The binder, an antibody Fv, covers a surface rich in lysine and arginine on the protein with UniProt accession Q0ATU2, where a strand, a helix and neighbouring loops meet.

Target sequence: MLDKKARIRTSREYRNVFEKGKRLSGRFLIIYYVENALDNNRFGFITNKKIGMAVIRNRIKRQLRAIVREYQGQVKNKHDIVLVARAGIGKSSFEGMEKDYIAIMKKAGLFARNANKID

Starting antibody: VH: QVQLVQSGAEVKKPGASVKVSCKASGYTFTSYDINWVRQATGQGLEWMGWMNPDSGHTGYAQKFQGRVTMTRNTSISTAYMELSSLRSEDTAVYYCARDLGYDSGEFYFDYWGQGTTVTVSS VL: QSVLTQPPSVSAAPGQKVTISCSGSSSNIGSNYVSWYQQLPGTAPKLLIYDNNKRPSGIPDRFSGSKSGTSATLGITGLQTGDEADYYCGTWDSSLSAGYVFGGGTKLTVL

The two are predicted to dock like this:
Amino acid sequence: MLDKKARIRTSREYRNVFEKGKRLSGRFLIIYYVENALDNNRFGFITNKKIGMAVIRNRIKRQLRAIVREYQGQVKNKHDIVLVARAGIGKSSFEGMEKDYIAIMKKAGLFARNANKID
Amino acid sequence: QVQLVQSGAEVKKPGASVKVSCKASGYTFTSYDINWVRQATGQGLEWMGWMNPDSGHTGYAQKFQGRVTMTRNTSISTAYMELSSLRSEDTAVYYCARDLGYDSGEFYFDYWGQGTTVTVSS
Amino acid sequence: QSVLTQPPSVSAAPGQKVTISCSGSSSNIGSNYVSWYQQLPGTAPKLLIYDNNKRPSGIPDRFSGSKSGTSATLGITGLQTGDEADYYCGTWDSSLSAGYVFGGGTKLTVL
């Protein structure tokens, strides 16, 4: 999965992103993002009760982690990024979440210009 | 069936502002971003920015930062582009266009408005 | 200024073939899919090719697209006088000022 260093872990770290970061909404996702003082990126994931029951929320969280892992080599370094699932995400497919993530990350300017060589 | 219908031609003086509207029909307005693209007479296409009608979030081309504001009214499925501090170089046809980025993960404009001519002259 | 370079003009006779090049960089064509737009005289642009080589419904198969490295190509076979238009490539640019970029445009004349 994501490396331990690539995870947002504490409430303080999450709060910093929400309070100081920029926000961008897609169809199924909202991202919050802020520069960090590290040499790497960190990712956080939030699903709330409006998404559905715990088994559904856990499935969505696993799918989002898989998407982030697949594209993490393309993300500009030094950012803390929190993905928040929107209420309608339960109606999406894995491919739909993936395409939404790609679009949001491009519009946020978070994909690196030289990441095109990573498959 | 998808249509983007823009407001009529405008003539403005330098220093003024212009607000162009783009009314969408034939699809769920809040599902796709609206982009604005301009074209000066005899010149190429110039991208100005995108606007998300659901959230109201925007991303502007650096050239227009501080002068452009893109907004919407979801109750009438209408997007707006306002350009301030107009100069003669802003004389152009202004287009709205729908992007399918959230469906595809790639950006392209599948439907375009008919264009709005803005003339800036003394 | 756009970093996508197109020839300013191309021409050929009816029935012939032409190609229109679009040259970019690793931050745009090298990292993102390319689209092509046709602009007939006095009209708004129309999507012609998306995802490098796919045609929207209603676009005939004599229009084709390809991408190699940091370059893209629009191909038009069986030229008709109605193909006389300006053609633009476009793609996302992932550089420091992320945004959409167009090529400078190519005027096609059918002689």

Numbering is sequential along each chain and follows no antibody scheme. All structures and outcomes here are computed predictions, untested by experiment.

What does heavy-chain H57D + S104Y do to the starting antibody?

Result: Predicted affinity increases slightly, making this design the current lead. In CDR-H2, His57 rests against target Arg23 and Leu24. Asp57 keeps the Leu24 contact, forms a salt bridge with Arg23 and hydrogen-bonds to the Ser25 backbone. Position 104 only grazes target Lys99 either way, so charge pairing is the likelier cause.

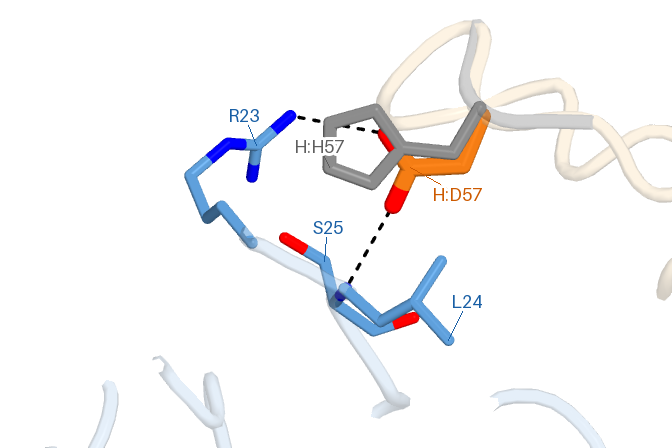
Heavy-chain H57D beside target Arg23, Leu24 and Ser25, with the old side chain gray, the new one orange and target residues blue. Only one of the repeated predictions is pictured each time, with dashes for its possible hydrogen bonds; a bond that most other predictions lack is treated as absent in the text.

How does heavy-chain S55Y + Y104S fare?

Result: The pair is predicted to be very damaging. Ser55 sits at the edge of target Arg23 and Ser25, and the edited antibody cannot be placed reliably. Since Y104S merely restores the starting residue, crowding by Tyr55 is a plausible explanation.

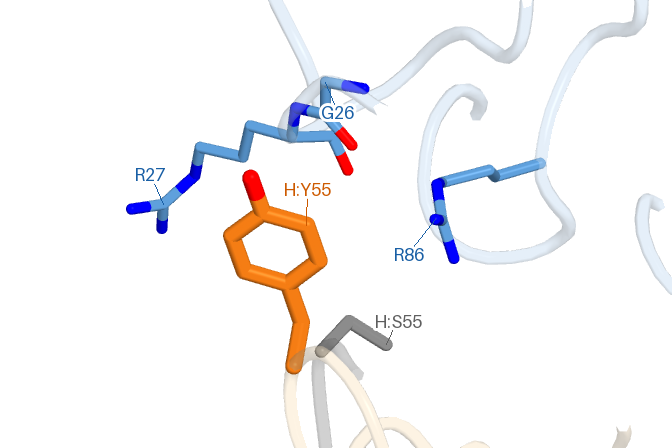
Heavy-chain S55Y with target Gly26, Arg27 and Arg86, the old binder laid onto the new pose.

What about heavy-chain Y32W + Y104S?

Result: This design is inferior to the current lead by the score. In CDR-H1, Trp32 presses against target Arg27, which tyrosine only brushed, but heavy-chain Ser31 loses its backbone hydrogen bond to that arginine. That loss may outweigh the contacts gained here and elsewhere.

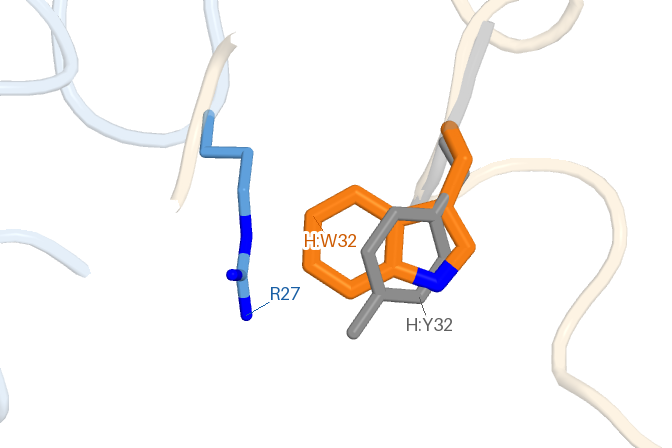
Heavy-chain Y32W beside target Arg27.

What happens with light-chain W92Q + A98W?

Result: Predicted affinity decreases sharply. In the current lead's CDR-L3, Trp92 lies against target Lys106 and Lys107, while Ala98 skims Lys106 and Gly109. The edits leave no dependable binding arrangement. Losing an aromatic platform for the lysines, adding bulk at 98, or both could be responsible.

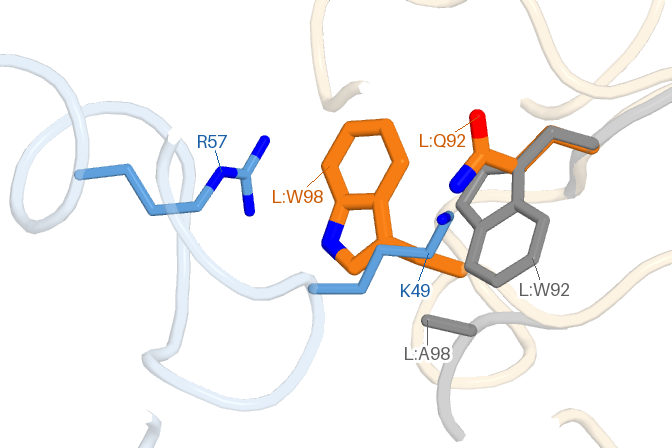
Light-chain W92Q + A98W with target Lys49 and Arg57, the old binder laid onto the new pose.

How does heavy-chain N35S + Y104S compare?

Result: It is predicted to be very harmful, and the antibody's placement becomes uncertain. Asn35 has no lasting contact with the target, so the contacts do not explain this. It may support the binding loops from beneath.

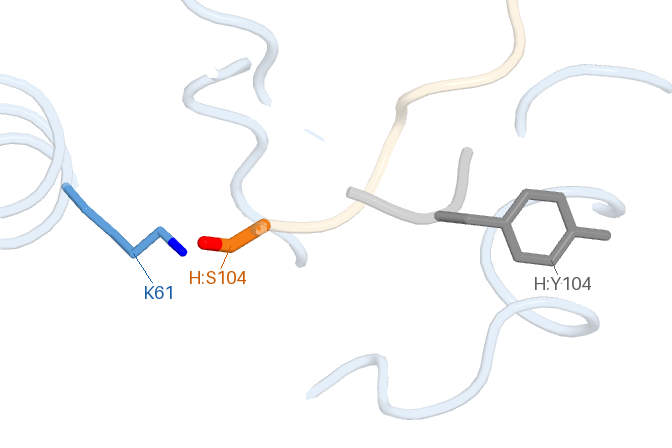
Heavy-chain Y104S with target Lys61, the old binder laid onto the new pose.

What comes of heavy-chain G59S + Y104S?

Result: Slightly superior by the score, this becomes the current lead. Position 59 makes no steady contact before or after, and 104 still just grazes target Lys99, leaving the gain unexplained. It does suggest that Y104S is not the main cause of the earlier losses.

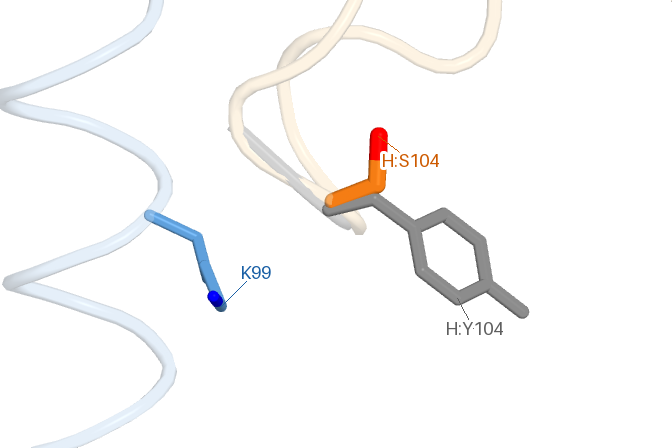
Heavy-chain Y104S beside target Lys99.

What is the effect of heavy-chain T30E + S59G?

Result: The edits are predicted to be harmless but no advantage, so the current lead stays. Neither position engages the target in either form, and the added negative charge probably lies too far away to find a partner.

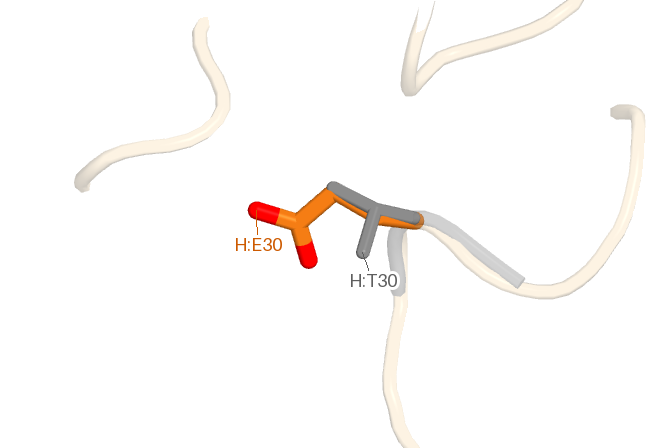
Heavy-chain T30E, with no target residue close enough to draw.

How does heavy-chain S55T + S59G perform?

Result: Predicted affinity decreases. Like serine, Thr55 only brushes target Arg23 and Ser25, but heavy-chain Asp57 loses its salt bridge to Arg23. Taken with the tyrosine design, this suggests that position 55 has little spare room.

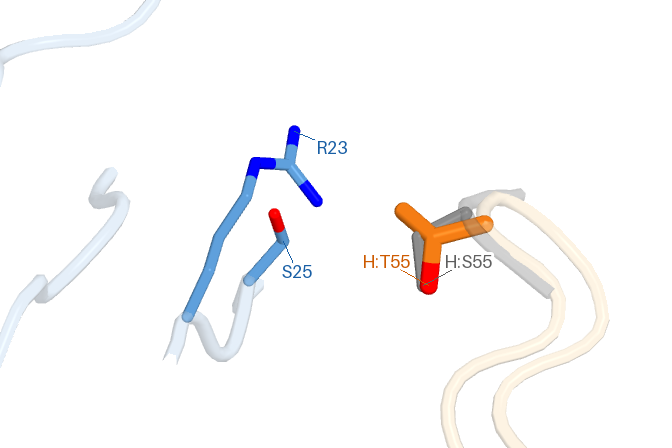
Heavy-chain S55T beside target Arg23 and Ser25.

What does heavy-chain S59G + E106T do?

Result: The pair is predicted to be tolerated, roughly matching the current lead without replacing it. In CDR-H3, Glu106 forms a salt bridge with target Lys106, which the shorter, neutral threonine hardly reaches. New hydrogen bonds from heavy-chain Tyr102 to target Lys107 and the Ser25 backbone may compensate.

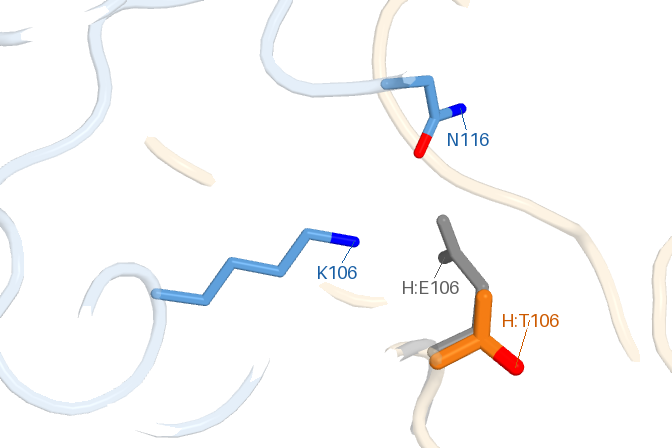
Heavy-chain E106T beside target Lys106 and Asn116.

What about heavy-chain N52H + S59G?

Result: The design is far inferior by the score. Asn52 hydrogen-bonds to the backbone of target Ser25, and with the edits no trustworthy complex emerges. As S59G is tolerated elsewhere, the likely trouble is a histidine ring fitting poorly where the compact amide meets the strand.

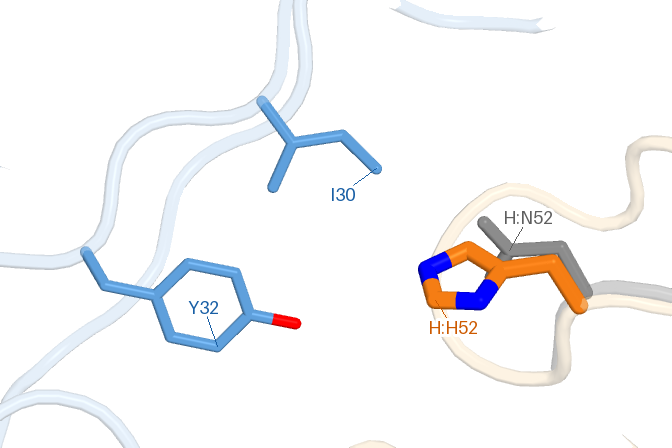
Heavy-chain N52H with target Ile30 and Tyr32, the old binder laid onto the new pose.

How does heavy-chain S59G + Y102F fare?

Result: Predicted affinity decreases greatly. Tyr102 in CDR-H3 nestles against target Gly26, Arg27 and Ala103, whereas the edited antibody has no reliable position. Phenylalanine lacks only the hydroxyl, suggesting a polar role for that group, though the current lead's contacts do not show one.

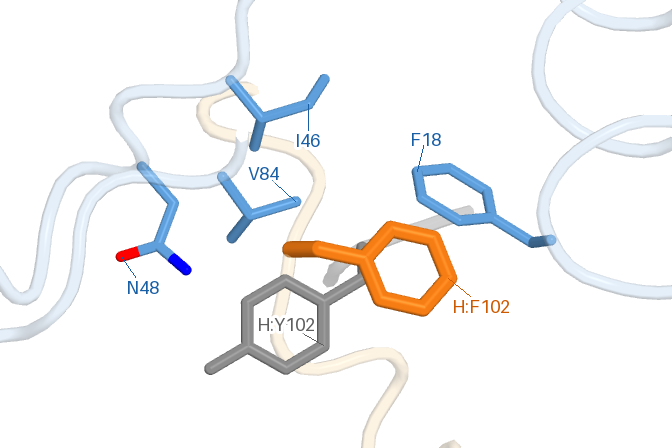
Heavy-chain Y102F with target Phe18, Ile46, Asn48 and Val84, the old binder laid onto the new pose.

What happens with heavy-chain S59G + light-chain N32D + light-chain S94H?

Result: The combination is predicted to be advantageous and becomes the current lead. In CDR-L1, Asp32 turns asparagine's hydrogen bond with target Lys106 into a salt bridge and also contacts Asn114. Where Ser94 skimmed target Lys76 and Phe111, His94 lies against Lys106, Phe111, Ala112 and Arg113. It hydrogen-bonds to the Phe111 backbone and, through its own backbone, to Lys76. Either light-chain edit could supply the gain.

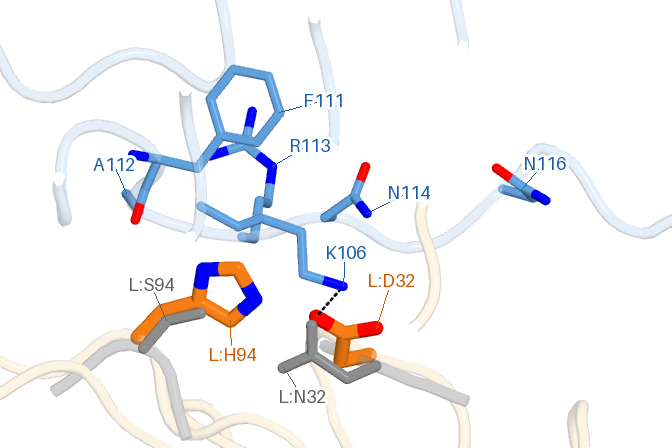
Light-chain S94H + N32D beside target Lys106, Phe111, Ala112, Arg113, Asn114 and Asn116.

What comes of heavy-chain L100V + E106T together with light-chain S31Y + H94S?

Result: The set is predicted to be slightly helpful, and it takes over as the current lead. Tyr31 spreads across target Ala112, Arg113 and Asn114, giving up serine's backbone hydrogen bond to Asn114. The close contacts of His94 and the salt bridge of Glu106 go, while position 100 still has no steady target contact. No edit can be credited alone, but giving up His94 without a net loss hints that light-chain Asp32 drives the previous gain.

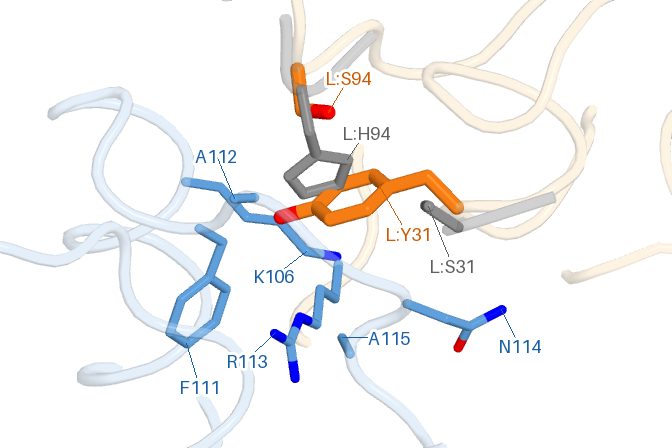
Light-chain H94S + S31Y beside target Lys106 and Phe111 through Ala115.

What is the effect of light-chain Y31A?

Result: Predicted affinity is about unchanged, and the current lead stays. Alanine loses the contact with target Ala112 but still meets Arg113 and Asn114, and its backbone hydrogen-bonds to Asn114. The aromatic ring therefore appears dispensable.

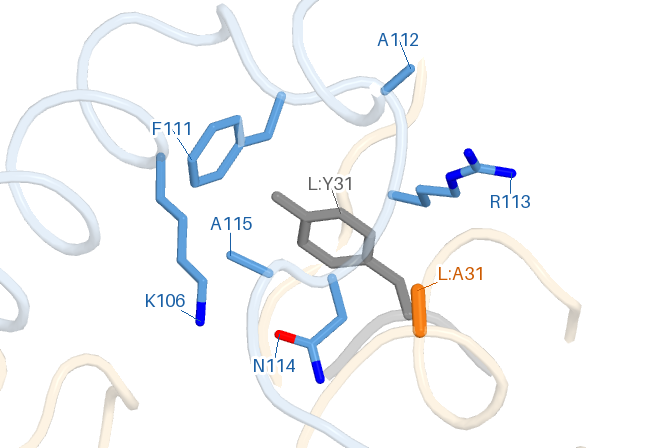
Light-chain Y31A beside target Lys106 and Phe111 through Ala115.

The best design overall carries heavy-chain H57D + L100V + E106T and light-chain S31Y + N32D. It is far superior to the start by the score, with a confidently modelled interface.

Final antibody: VH: QVQLVQSGAEVKKPGASVKVSCKASGYTFTSYDINWVRQATGQGLEWMGWMNPDSGDTGYAQKFQGRVTMTRNTSISTAYMELSSLRSEDTAVYYCARDVGYDSGTFYFDYWGQGTTVTVSS VL: QSVLTQPPSVSAAPGQKVTISCSGSSSNIGYDYVSWYQQLPGTAPKLLIYDNNKRPSGIPDRFSGSKSGTSATLGITGLQTGDEADYYCGTWDSSLSAGYVFGGGTKLTVL

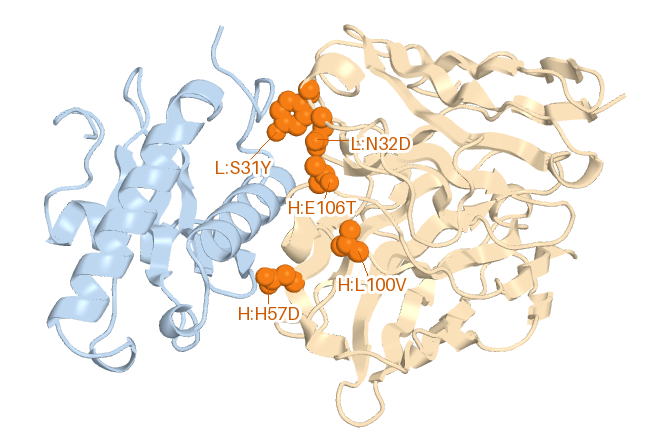
The whole final complex, target pale blue and binder pale orange, with side chains that differ from the start as orange spheres.

What does this target want from a binder?

The predictions favor carboxylates placed directly against its positive charges. Heavy-chain Asp57 pairs with target Arg23, Asp54 with Arg86, Asp103 with Arg27, and Asp33 and Asp99 with Lys107. Light-chain Asp32 pairs with target Lys106, whose bridge to heavy-chain Glu106 seems optional.

They also favor aromatic support: heavy-chain Trp50 and Phe107 and light-chain Trp92 around the helix's lysines, and heavy-chain Tyr102, hydroxyl included, between loop and helix. Beside the strand, compact polar residues suit, namely heavy-chain Asn52 and Ser55. Light-chain position 31 accepts small or large side chains.

The edits to avoid, though each is seen only in combination, are larger residues at heavy-chain 32, 52 and 55, heavy-chain N35S or Y102F, and the light-chain pair W92Q + A98W.